Researcher: The target is an AraC-type arabinose-binding/dimerisation domain-containing protein from Balneolales, possibly just one domain of it: MAVRCEITYPSGDQFPERGILSETVHKNDHTALVVMHLAPGEELNEHTSKFPVWIQTMDGQGVLKTPTEEHEMRPGTWIFLNPSEEHAVYPSGDRILRFALVIMK

The starting binder is a nanobody: EVQLVESGGGLVQAGESLRLSCAASGSISGFWNVGWYRQPPGKQREGVAAINSGGRPYYAESVKGRFAISKANAKNTVYLQMNSLRPEDTAVYYCKVLVAYEDYWGQGTQVTVSS

Where is the site?

Modeller: It spans target strand residues, including I20, L21, S22, K27 and M36, and loops carrying F15, P16, P40 to N45, and H47. Numbering is sequential along each chain, without an antibody scheme. All structures and binding effects here are predictions, not measurements.

Researcher: What does Y101F+E102D do in the binder's CDR3?

Modeller: Predicted binding is reduced. The edits remove a hydroxyl and shorten an acidic side chain. Neither this design nor the start settles into a reliable pose, so contacts cannot explain the difference.

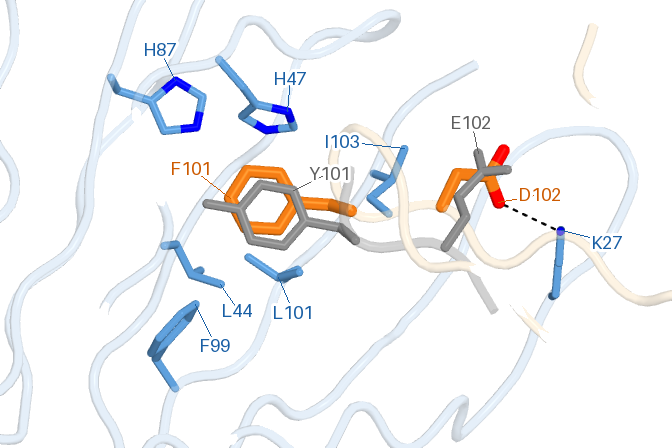
Y101F+E102D with target K27, L44, H47 and H87, showing old side chains in gray, new ones in orange and target residues in blue. The close-ups each come from a single predicted structure, whose polar contacts are dashed; the text counts only contacts that most of the models share.

Researcher: And N52R+L98H, in CDR2 and CDR3?

Modeller: It is predicted to bind worse than the start. A small amide becomes a long cation and a hydrophobic residue turns polar, but the placement remains too uncertain to interpret.

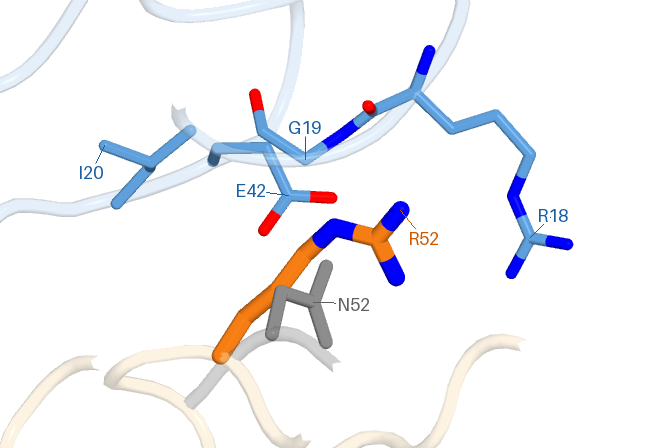
N52R with target R18, G19, I20 and E42.

Researcher: What about Y59Q+Y101T, in the same loops?

Modeller: The modelled interaction gets weaker. Both aromatic rings give way to smaller polar groups, again without a dependable pose to show why that matters.

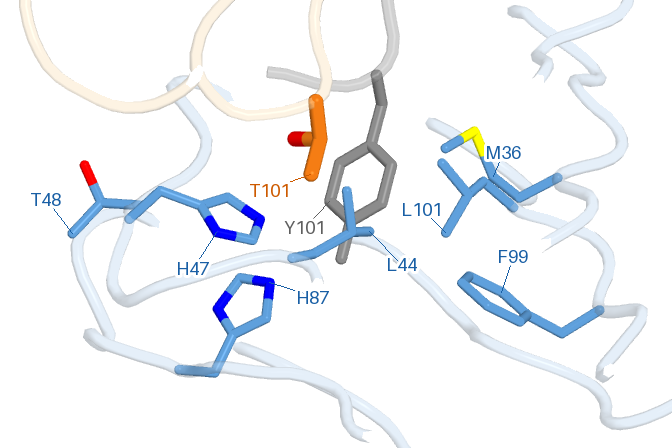
Y101T with target M36, L44, H47 and F99.

Researcher: Does G30N in CDR1 change anything?

Modeller: Predicted binding is essentially unchanged. The added amide finds no lasting partner on the target, and the start remains the best design so far.

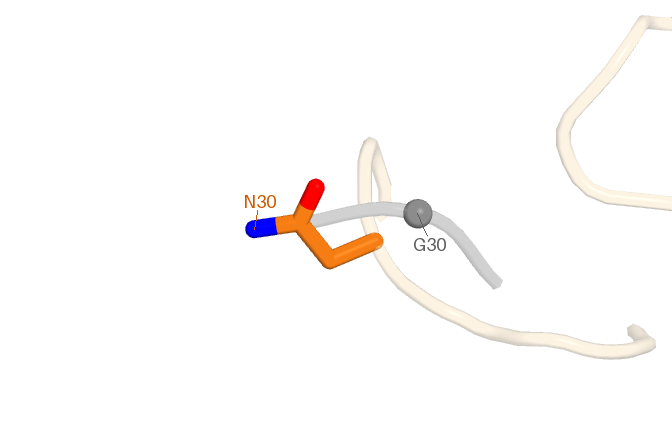
G30N, with no target residue close enough to be drawn.

Researcher: How does G54R+Y58H fare in CDR2?

Modeller: Predicted binding is improved, making this the best design so far. Where the start has no settled contacts, binder R54 lies against target E43 and forms a salt bridge, while binder H58 hydrogen bonds to target E42. A cation and a hydrogen-bond donor plausibly suit this acidic loop, though the edits arrive together and share the credit.

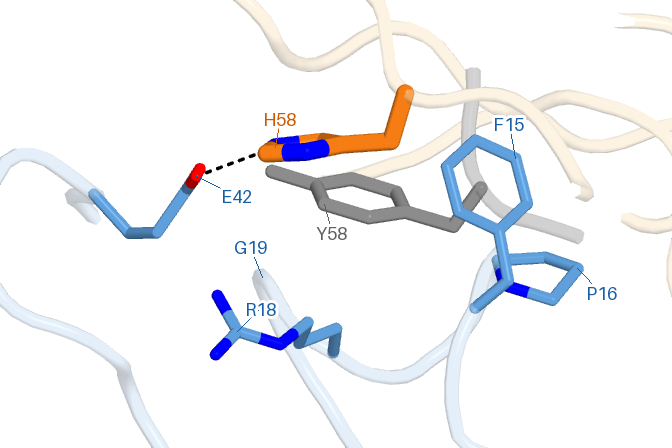
Y58H with target F15, P16 and E42.

Researcher: On that background, what does L98M+D103L do in CDR3?

Modeller: It is predicted to bind much more weakly. Binder L98 rests against target S22 and binder D103 hydrogen bonds to it; with the edits, the pose becomes uncertain. Leucine's side chain cannot make that bond, and methionine is shaped differently from leucine, so either edit could be responsible.

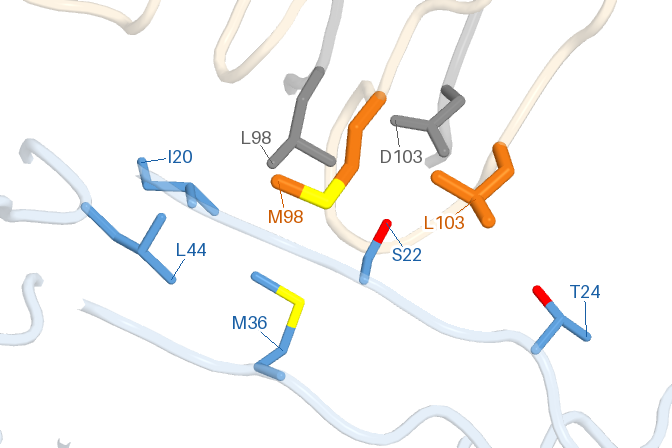
L98M+D103L with target I20, S22 and T24.

Researcher: What about N33M in CDR1?

Modeller: The modelled interaction gets much stronger, and N33M joins the best design so far. Binder N33 touches target I20, whereas methionine reaches across P16, G19 and I20. A longer, nonpolar side chain probably fits this patch better than an amide. Binder Y37 also trades its hydrogen bond with target E17 for one to the F15 backbone, while binder A50 gains contact with target F15, and binder L98 with target L21.

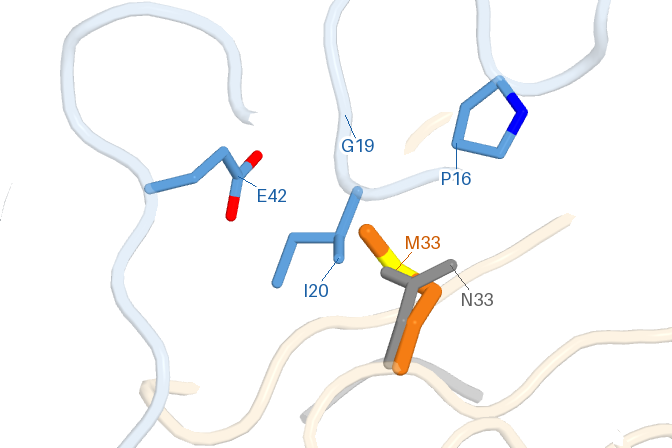
N33M with target P16, G19 and I20.

Researcher: And A50D in CDR2?

Modeller: Predicted binding is sharply reduced. Binder A50 nestles against target F15 and P16, and with aspartate there is no reliable pose. A larger, charged group probably sits badly against those nonpolar rings.

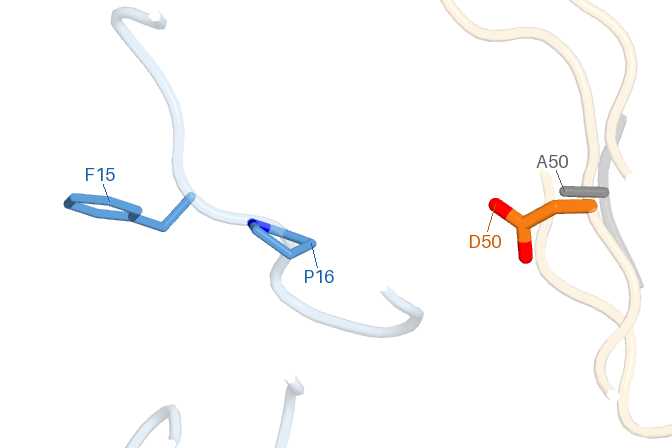
A50D with target F15 and P16.

Researcher: What happens with V99Y+A100N in CDR3?

Modeller: It is predicted to bind more tightly, so both edits are kept. Binder A100 only grazes target H47, whereas N100 hydrogen bonds to the backbone of target T48. Binder position 99 has no persistent contact before or after. Elsewhere, binder N52 gains packing against target E42, and binder Y101 loses a hydrogen bond to target H87. The new backbone bond is a plausible cause, but neither edit appears alone.

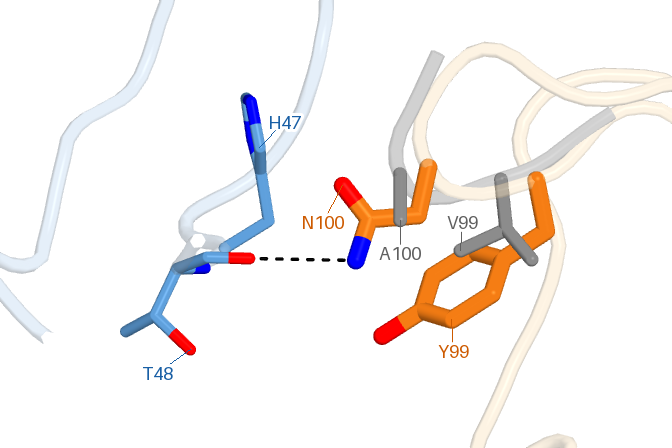
V99Y+A100N with target H47 and T48.

Researcher: What does H58Y+D103N do, across CDR2 and CDR3?

Modeller: Predicted binding stays about level, so neither edit is kept. Like histidine, binder Y58 touches target P16 and hydrogen bonds to E42, and it also reaches G19. Binder N103 bonds to the backbone of target S22, a residue D103 now only brushes. Possibly offsetting this, binder N52 loses its packing against target E42, and binder R56 its bond to the target's G41 backbone.

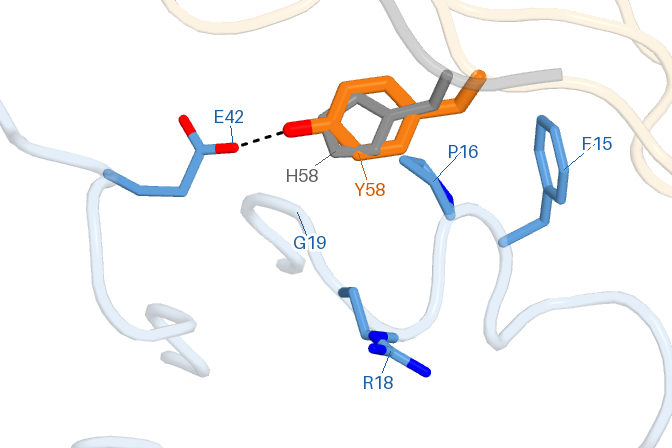
H58Y with target P16, G19 and E42.

Researcher: And N52H+R56Y in CDR2?

Modeller: This design is predicted to bind far worse. Binder N52 hydrogen bonds to target E42, while binder R56 forms a salt bridge with E42 and bonds to the G41 backbone. With both replaced, no dependable pose remains. Tyrosine lacks the positive charge and histidine may be too bulky, but their effects cannot be separated.

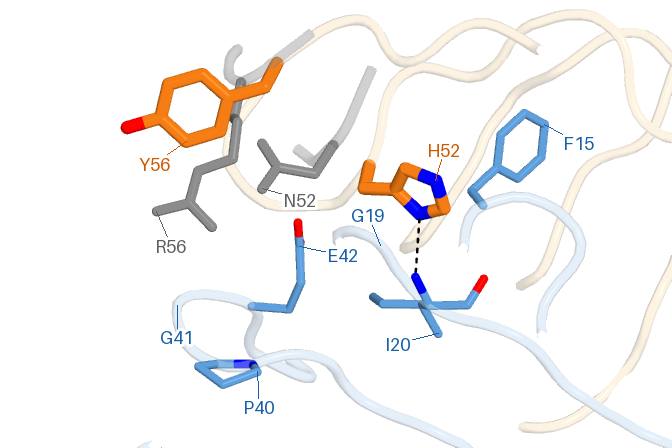
N52H+R56Y with target P40, G41 and E42.

Researcher: How about G30N+D103N, in CDR1 and CDR3?

Modeller: Predicted binding is about the same as for the best design so far. Binder N30 skims target N45, where glycine has no steady contact. Binder N103 again bonds to the target's S22 backbone, and binder R56 loses its bond to target G41. The charge at binder position 103 appears dispensable.

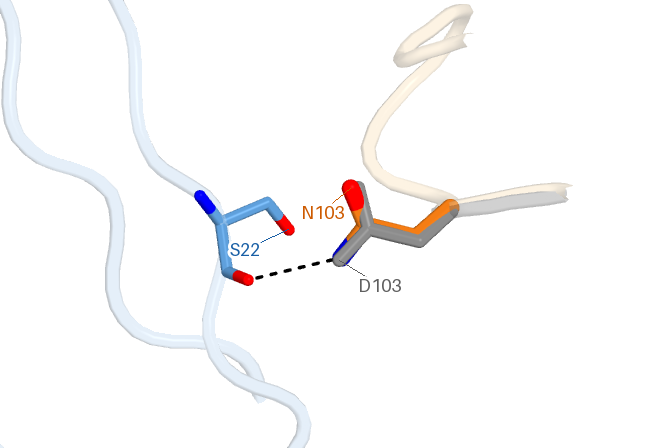
D103N with target S22.

Researcher: And pairing G30N+H58Y?

Modeller: The modelled interaction holds roughly steady. Binder N30 brushes target N45, binder Y58 adds contact with target G19, and binder Y101 regains its bond to target H87. Against that, binder N52's packing on target E42 and binder R56's bond to target G41 disappear.

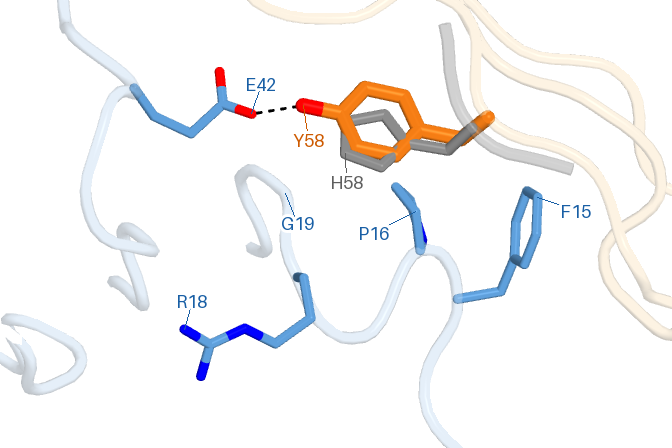
H58Y with target F15, P16, G19 and E42.

Researcher: What does G30N do alone on the current background?

Modeller: It leaves predicted binding essentially unchanged. The asparagine makes only glancing contact with target N45, and binder R56's bond to target G41 is lost. Position 30 seems peripheral to the interface.

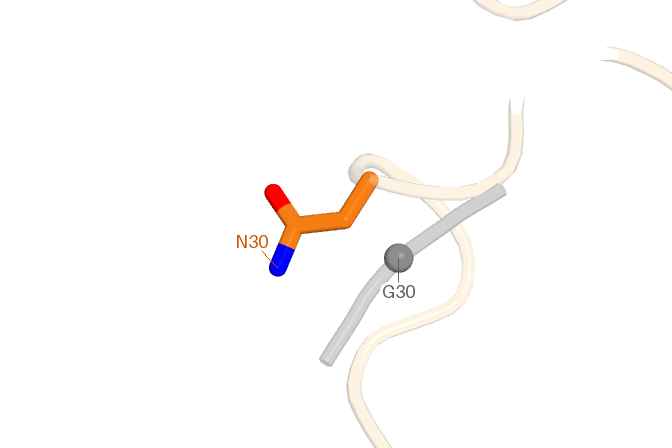
G30N, with no target residue near enough to appear.

Researcher: What about P57T+H58Y in CDR2?

Modeller: It is predicted to bind about equally well. Neither proline nor threonine at binder position 57 engages the target consistently, and the gains and losses around binder Y58, Y101, N52 and R56 repeat those of G30N+H58Y. Since tyrosine keeps matching histidine at 58, R54 is the likelier source of the earlier G54R+Y58H gain, although the background differs.

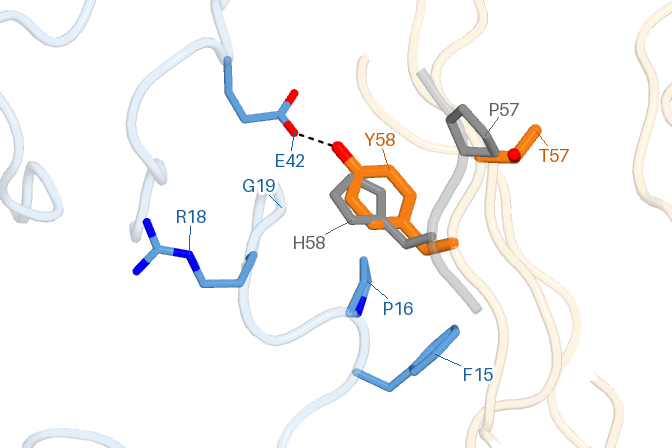
P57T+H58Y with target P16, G19 and E42.

Researcher: And Y101Q in CDR3?

Modeller: Predicted binding is greatly reduced. Binder Y101 lies against target M36, L44, H47, F99 and L101, and hydrogen bonds to H47. Glutamine keeps the backbone bond to target S22 but packs only against target V34 and L101. Binder M33 also loses target P16, and binder L98 loses target L21. The aromatic ring probably fills this largely hydrophobic pocket as a flexible amide cannot.

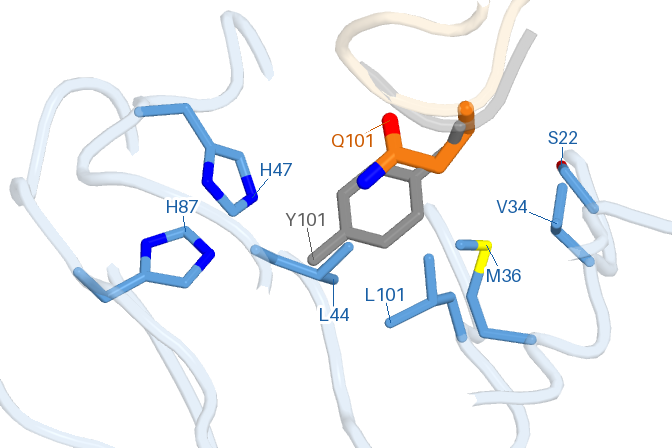
Y101Q with target S22, V34, M36, L44 and H47.

Researcher: Which design is best overall?

Modeller: The one carrying N33M+G54R+Y58H+V99Y+A100N, which has a confidently modelled interface and is predicted to bind far better than the start: EVQLVESGGGLVQAGESLRLSCAASGSISGFWMVGWYRQPPGKQREGVAAINSRGRPHYAESVKGRFAISKANAKNTVYLQMNSLRPEDTAVYYCKVLYNYEDYWGQGTQVTVSS

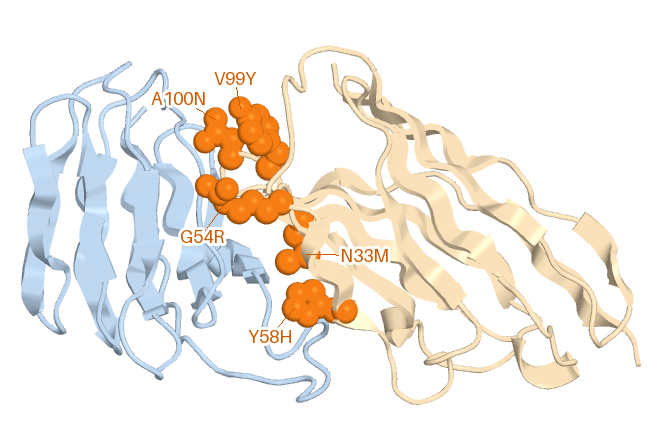
The final complex, with the target pale blue, the binder pale orange and side chains that differ from the start as orange spheres.

Researcher: So what does this target want from a binder?

Modeller: The predictions favor nonpolar packing beside a polar grip on the acidic loop. For the packing, they favor methionine at binder 33 against target P16, G19 and I20, a small uncharged residue at binder 50 against target F15 and P16, and tyrosine at binder 101 in the pocket around target M36, L44 and F99. Binder W32, Y37 and L98 add to these surfaces.

For the grip, they favor arginines at binder 54 and 56 facing target E43 and E42, with binder N52 and either histidine or tyrosine at 58 bonding to E42. Binder N100 reaches the target's T48 backbone, and binder E102 pairs with target K27.

The binder's positions 30 and 57 tolerate the edits tried, and 103 accepts aspartate or asparagine. The clearest things to avoid are aspartate at 50 and glutamine at 101. Replacing N52 and R56 together, or L98 and D103 together with nonpolar residues, is also disfavored in the designs tried, though the blame within each pair is unresolved.